A lone histidine, set among leucine, isoleucine and valine side chains, marks the site studied here on dephospho-CoA kinase from an unclassified member of Candidatus Peregrinibacteria. The binder is a 68-residue minibinder, and each candidate is made from and compared with the incumbent, the best design so far. All structures and effects on binding are computed estimates, and none has been measured.

Target sequence: MKNKQIIGIIGGVASGKSFAGHFFQWQGSAFIDCDEIVATLYEKGGMGSKKIETFFGEEFMKEGAVDKARLGIFVSKDEKKLRILEKIIHPLVLSETQKAIDKAQTKVVFVEIGAPVDKFLRLCDKIILIAAPRDQRIKRIRTQYLQKIDSFKNLSKIRYDIKVINNFDKKTFGQKLTKVYNRITD

Starting binder: MKIKNIDNEEDYEAFMSSYLRFIVEADGDVNKENFKEFMKERGFSEELLDRLAKNLRFLYFLLWFYFH

Backbone model:
């Protein structure tokens, strides 16, 4: 029996969704960052590293961890190899995300969804879309923001339950996030 | 000289950095023509871009893998 409410956070590049996730965590609910989960899969001894070595070979390993650049270059030349890599990684991320949700100590768990594909969206009971004006997003560009499938698929086509507009005033955005948090956790 | 293939880390990093910039600047106006135009200005050959843009989902996962 499911005993937790899982709230997905989606948004375009530089929309403020990571800020929202950390804000909800500050308010007292567990927050799961799928980027951190993915990072551990490639480390020495990680489940992703083991599967990648088995399928692609040890030449794509560096000190027991995945050599992401070497593997990335290799799979960039062949869509079939890239699809195999996808089939290795996505199930592991899903499994580890579910484990993190199960271990969370709060009844409401927030999950930042970096790749809003159907399988990841289905983990969530509700989805919050963090939207921001294009001009303001451009001003906030960071080299470390995740690429989003949503940029290609148009976020307006993805079903969501709550939309929060971030105008990049932290006080105003925080007030909106507080109202959303209270609504969800009430 | 145009980059015709992604064969080393330097070209891989340059490609991914440029593609990320394209995604952000396009602001949802992503299509093969805009991608190719943007990336050609950054030194990537049309032949390479034609191959990579054949399936945009391919590019999307590759970029995701790069950053994750």
């Amino acid at each position: 029996m499911k005993n937790k409410q899982i709230i997905g956070i989606i948004g375009g590049v530089a929309s403020g969704k990571s800020f929202a996730g950390h804000f909800f965590q500050w308010q007292g609910s567990a927050f799961i960052d799928c980027d951190e989960i993915v990072a551990t899969l490639y480390e020495k001894g990680g489940m992703g590293s083991k599967k990648i070595e088995t399928f692609f070979g040890e030449e794509f390993m560096k000190e027991g961890a995945v050599d992401k650049a070497r593997l990335g270059i290799f799979v960039s030349k062949d869509e079939k190899k890239l699809r195999i890599l996808e089939k290795i990684i996505h199930p592991l991320v899903l499994s580890e995300t579910q484990k993190a949700i199960d271990k969370a100590q709060t009844k409401v768990v927030f999950v930042e969804i970096g790749a809003p594909v159907d399988k990841f969206l289905r983990l969530c009971d509700k989805i919050i879309l963090i939207a921001a004006p294009r001009d303001q997003r451009i001003k906030r560009i960071r080299t470390q923001y995740l690429q989003k499938i949503d940029s290609f698929k148009n976020l307006s086509k993805i079903r969501y339950d709550i939309k929060v507009i971030n105008n990049f005033d932290k006080k105003t955005f925080g007030q909106k996030l507080t109202k959303v948090y209270n609504r969800i956790t009430d | 000289m145009k980059i015709k293939n992604i064969d080393n880390e330097e070209d891989y990093e340059a490609f991914m950095s440029s593609y990320l910039r394209f995604i952000v600047e396009a602001d949802g106006d992503v299509n093969k023509e805009n991608f190719k135009e943007f990336m050609k200005e950054r030194g990537f050959s049309e032949e390479l871009l034609d191959r990579l843009a054949k399936n945009l989902r391919f590019l999307y996962f590759l970029l995701w893998f790069y950053f994750h």

## Candidate 1: position 68

For the binder carrying His68 to Asn, predicted association with the target is on par with the incumbent, which stays. This terminal residue loses its hydrogen bond to target Asp35 but still lies against Asp35 and Val38 and keeps its backbone bond to target Lys68. The lost bond appears dispensable here.

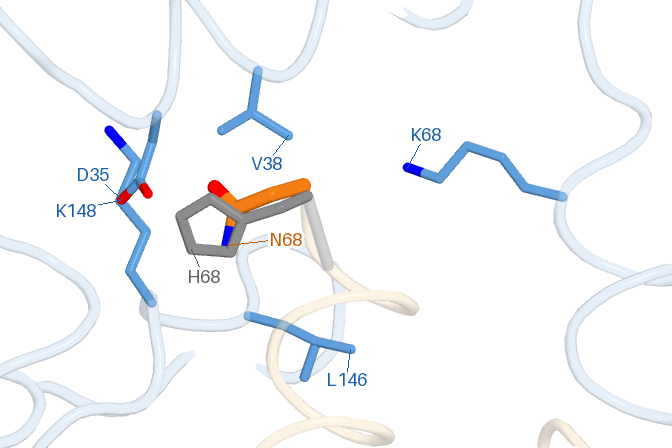
His68 to Asn near target Asp35, Val38 and Lys68, with the old side chain gray, the new one orange and target residues blue. Throughout, dashed lines are the polar contacts of just the one model drawn; some don't hold up in repeat predictions, and the text doesn't count them.

## Candidate 2: positions 6, 20 and 23

Under Ile6 to Gln, Leu20 to Tyr and Ile23 to Leu, predicted affinity falls sharply, and no reliable bound arrangement emerges. In the incumbent, Ile23 rests on target Phe152, Ile6 only grazes the target and Leu20 has no consistent contact. No single replacement can be blamed.

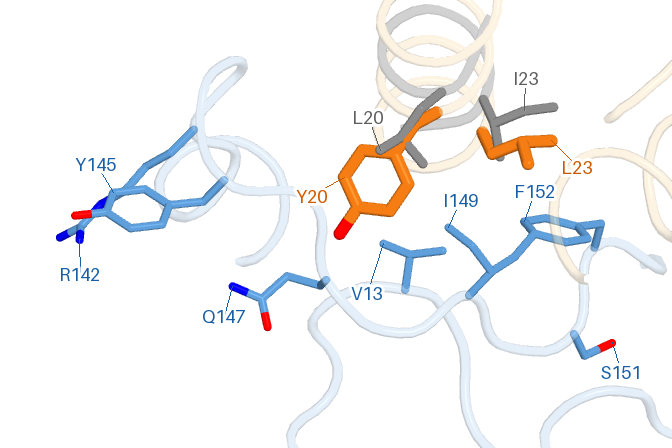
Leu20 to Tyr and Ile23 to Leu near target Val13, Ile149 and Phe152.

## Candidate 3: positions 19, 30 and 60

Following Tyr19 to Phe, Val30 to Pro and Tyr60 to Glu, the complex shows essentially unchanged predicted binding, and the incumbent stays. Positions 19 and 30 make no lasting target contact before or after. Glu60 lies against target Phe152 as the tyrosine does, which may explain the tolerance.

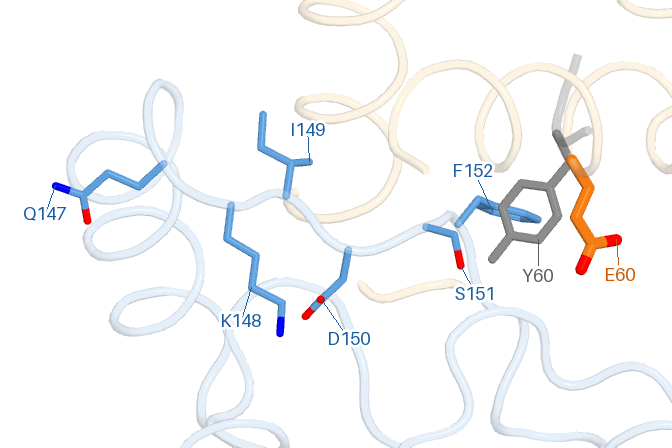
Tyr60 to Glu beside target Ile149, Asp150 and Phe152.

## Candidate 4: position 57

In the Arg57 to Gln variant, modelled recognition of the target is intact but no better, so the replacement is not kept. The arginine forms a salt bridge with target Glu86 while lying near the like charge of target Arg83. Glutamine gives up both, and the two effects may cancel.

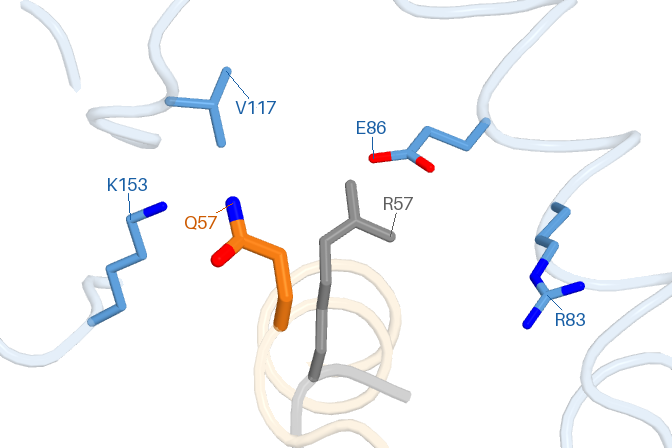
Arg57 to Gln with target Arg83, Glu86 and Lys153.

## Candidate 5: position 12

For the binder carrying Tyr12 to Phe, association is predicted to be favored, making this the new incumbent. Both rings, in the binder's first helix, cover target Ala69, Gly72 and Ile73. This nonpolar patch plausibly suits a ring without a hydroxyl. Nearby contacts also shift, and binder Trp64 gains a hydrogen bond to target Asp35.

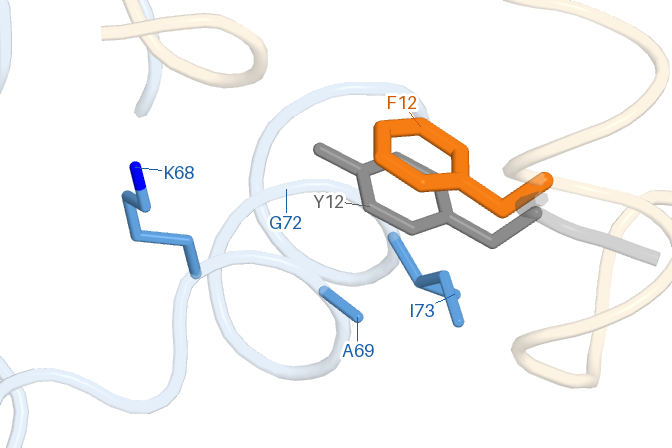
Tyr12 to Phe against target Ala69, Gly72 and Ile73.

## Candidate 6: position 64

Under Trp64 to Ser, computed affinity moves downward, and the tryptophan is retained. From the binder's fourth helix, its indole reaches target Val38, Ile89, His90 and Ala115 and bonds to Asp35. Serine keeps none of these contacts and probably leaves a largely hydrophobic pocket empty.

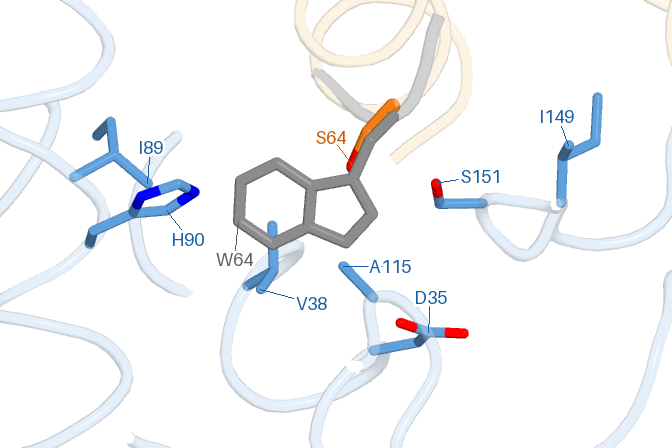
Trp64 to Ser among target Asp35, Val38, Ile89, His90 and Ala115.

## Candidate 7: positions 17, 28 and 57

Following Ser17 to Asp, Gly28 to Asp and Arg57 to Glu, the complex shows improved predicted binding, and all three are carried forward. Where the loop glycine only brushes the target, Asp28 hydrogen-bonds to the backbone and side chain of target Ser156. Asp17 has no stable contact, and Glu57 trades the bridge to target Glu86 for a slight touch on Lys153.

Binder Tyr60 and Trp64 also gain bonds to the backbones of target Asp150 and Gly114, respectively, though Trp64 loses its bond to Asp35. The gain cannot be assigned to any one replacement.

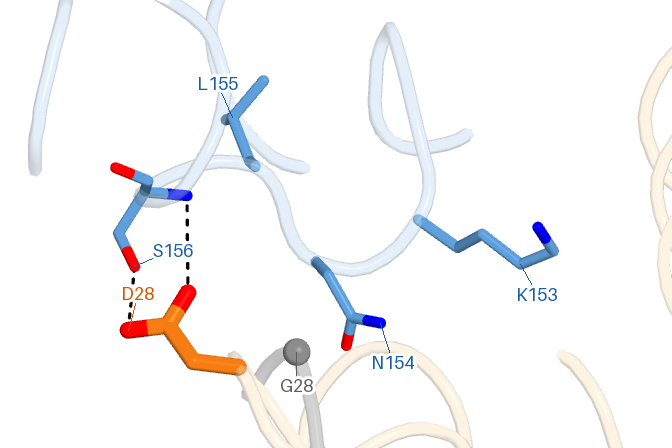
Gly28 to Asp beside target Lys153, Asn154, Leu155 and Ser156.

## Candidate 8: position 63

In the Leu63 to His variant, predicted recognition is poorer, and leucine stays. Leucine rests on target Ile149, while histidine also touches Lys148 and bonds to the backbones of Gln147 and Ile149. Meanwhile, binder Asp28 loses part of its hold on target Ser156. The new polar contacts may come at the expense of the fit elsewhere.

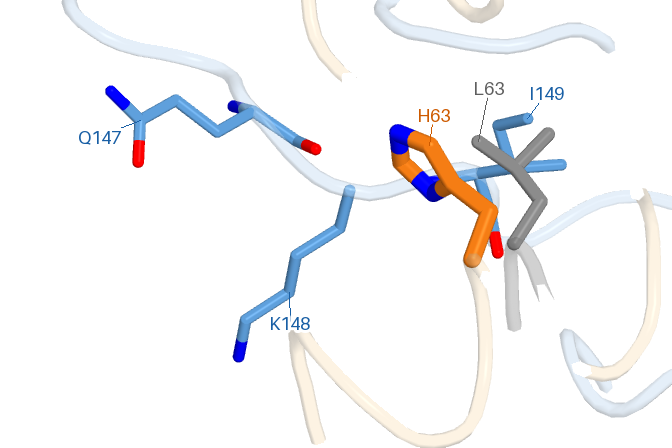
Leu63 to His against target Gln147, Lys148 and Ile149.

## Candidate 9: positions 51, 63 and 68

For the binder carrying Arg51 to Ile, Leu63 to Lys and His68 to Phe, predicted association is strongly disfavored, and the binder cannot be placed with confidence. Arg51 has no regular target contact in the incumbent. Lys63 would put a charge beside target Ile149, and Phe68 cannot reproduce the histidine's side-chain hydrogen bonding near target Asp35. Their separate contributions are unresolved.

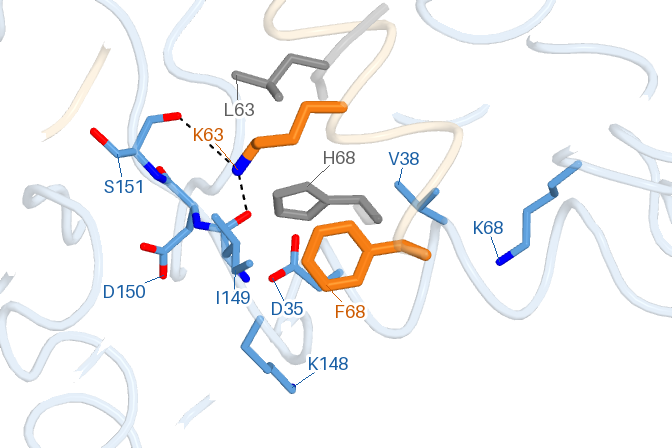
His68 to Phe and Leu63 to Lys near target Asp35, Lys148 and Ile149.

## Candidate 10: position 61

Under Phe61 to Tyr, modelled affinity drops steeply, so phenylalanine remains. Its ring sits among target Leu82, Leu85, Glu86 and His90. Tyrosine loses the Leu85 contact and gains no hydrogen bond, suggesting that this pocket has neither room nor a partner for a hydroxyl.

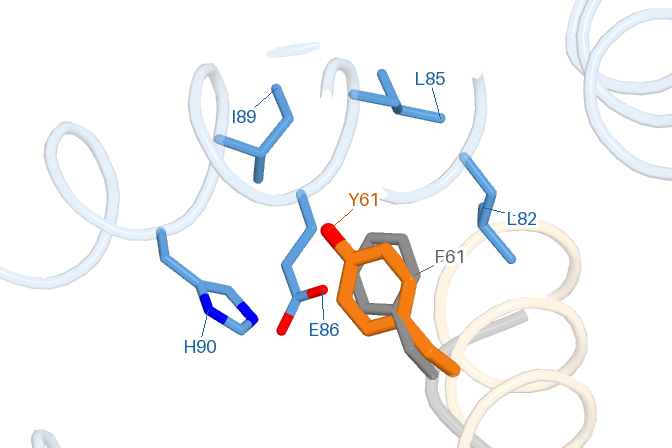
Phe61 to Tyr among target Leu82, Leu85, Glu86 and His90.

## Candidate 11: position 21

Following Arg21 to Tyr, the complex shows greatly impaired predicted binding, and the replacement is dropped. The arginine has no persistent target contact, whereas tyrosine presses on target Ile141 and Arg142. Binder Asp28 and Tyr60 lose their bonds to the backbones of target Ser156 and Asp150, respectively, so the ring may push the binder out of register.

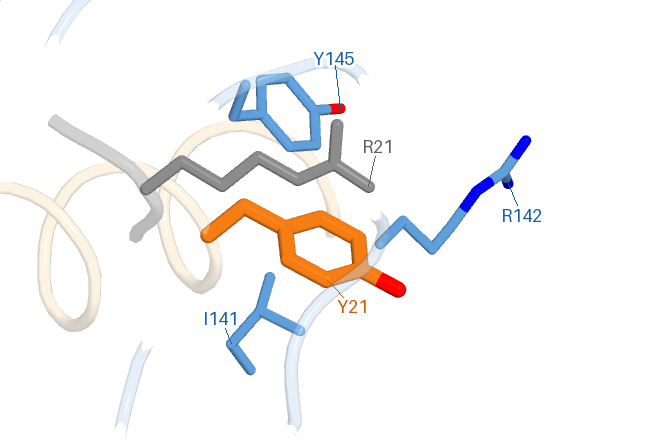
Arg21 to Tyr near target Ile141, Arg142 and Tyr145.

## Candidate 12: position 58

In the Phe58 to Leu variant, computed recognition is better, and this design becomes the incumbent. Leucine keeps the contacts with target Glu79, Arg83 and Glu86 and adds Leu82. Binder Phe61 now reaches target Ile89, and binder Arg51 bonds to the backbone of target Ser76. The smaller side chain probably lets the fourth helix settle more closely.

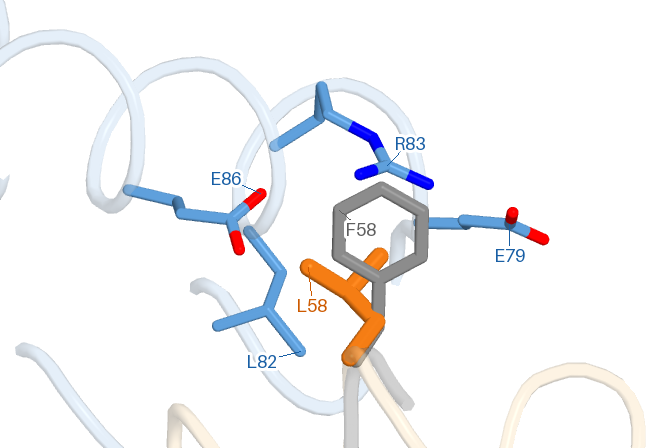
Phe58 to Leu against target Glu79, Leu82, Arg83 and Glu86.

## Candidate 13: position 28

For the binder carrying Asp28 to Glu, predicted association is disfavored relative to the incumbent, which stays. Aspartate bonds to target Ser156 and the backbone of Leu155. Glutamate loses these bonds and merely skims target Lys153, while binder Val30 also loses its contacts. With the charge unchanged, side-chain length is the likely cause.

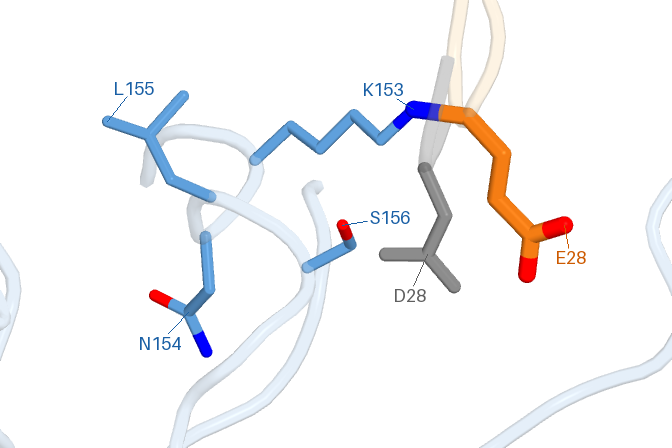
Asp28 to Glu beside target Lys153, Asn154, Leu155 and Ser156.

## Candidate 14: position 12

Under Phe12 to Val, predicted affinity moves far downward, and phenylalanine is kept. Valine touches only target Ile73, leaving Ala69 and Gly72 uncovered. These small residues presumably form a shallow surface that a broad ring can span and a short branched side chain cannot.

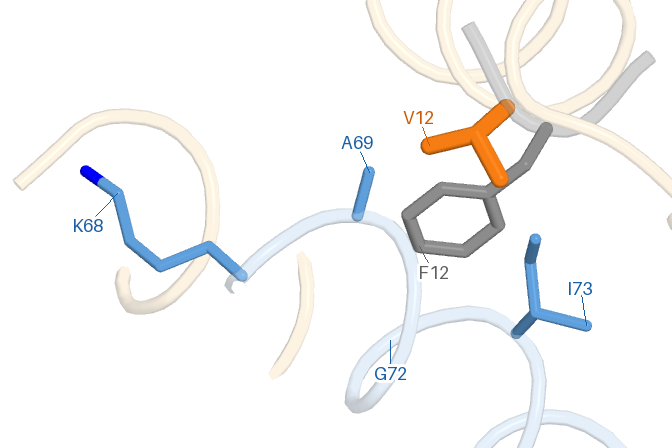
Phe12 to Val near target Ala69, Gly72 and Ile73.

## Candidate 15: position 60

Following Tyr60 to Glu, the complex shows impaired modelled binding, and tyrosine stays. The tyrosine now lies against target Ile149, Phe152 and Lys153 and bonds to the backbone of Asp150, whereas glutamate hardly reaches Phe152. Binder Asp28 also loses its bonds to the target backbone. The same replacement is tolerated alongside two others in candidate 3, perhaps because Tyr60 has less to lose in that design.

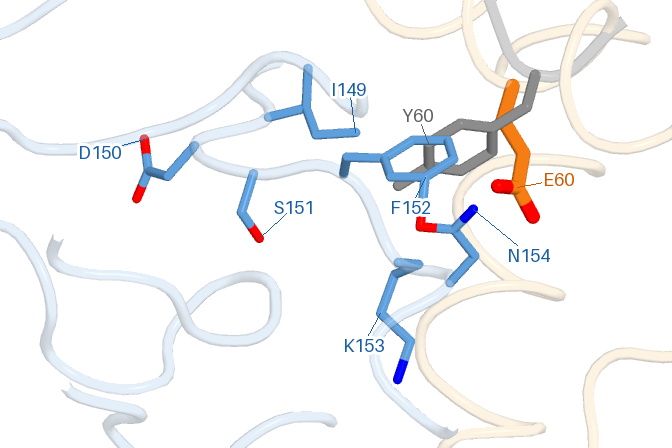
Tyr60 to Glu with target Ile149, Asp150, Phe152 and Lys153.

## Candidate 16: position 12

In the Phe12 to Asn variant, predicted recognition is much poorer, with no dependable bound structure. A small polar amide is probably ill suited to replace the ring over target Ala69, Gly72 and Ile73. The incumbent stays.

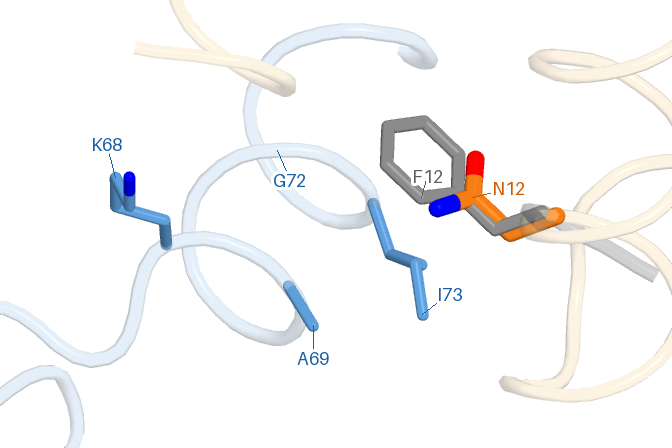
Phe12 to Asn near target Ala69, Gly72 and Ile73.

## What the target asks of a binder

The best design is candidate 12, which carries Tyr12 to Phe, Ser17 to Asp, Gly28 to Asp, Arg57 to Glu and Phe58 to Leu. It is predicted to bind far better than the starting binder, through a confidently modelled interface.

Final binder: MKIKNIDNEEDFEAFMDSYLRFIVEADDDVNKENFKEFMKERGFSEELLDRLAKNLELLYFLLWFYFH

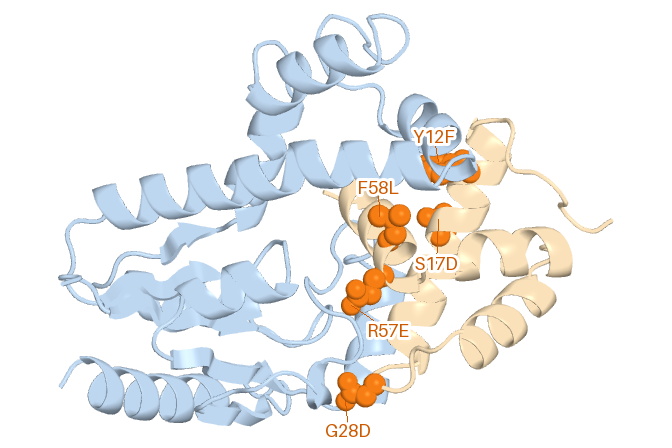
The final complex, with the target pale blue, the binder pale orange and side chains that differ from the start as orange spheres.

The predictions favor a hydrophobic face on the binder's fourth helix: Leu58 against target Leu82, Phe61 against Leu85 and His90, Leu63 on Ile149, and the large Trp64 between Val38, Ile89 and Ala115. From the first helix, they favor a plain aromatic ring at position 12 over target Ala69, Gly72 and Ile73. At the polar edge, they favor the short Asp28 at target Ser156 and, in that setting, Tyr60 along the loop from target Ile149 to Lys153. Binder positions 57 and 68 appear more tolerant, at least in the starting design.

The predictions disfavor small side chains at binder positions 12 and 64, a hydroxyl on the ring at 61, glutamate in place of Asp28, histidine at 63 and tyrosine at 21. The last two show that a residue can gain contacts of its own while the complex as a whole is predicted to weaken.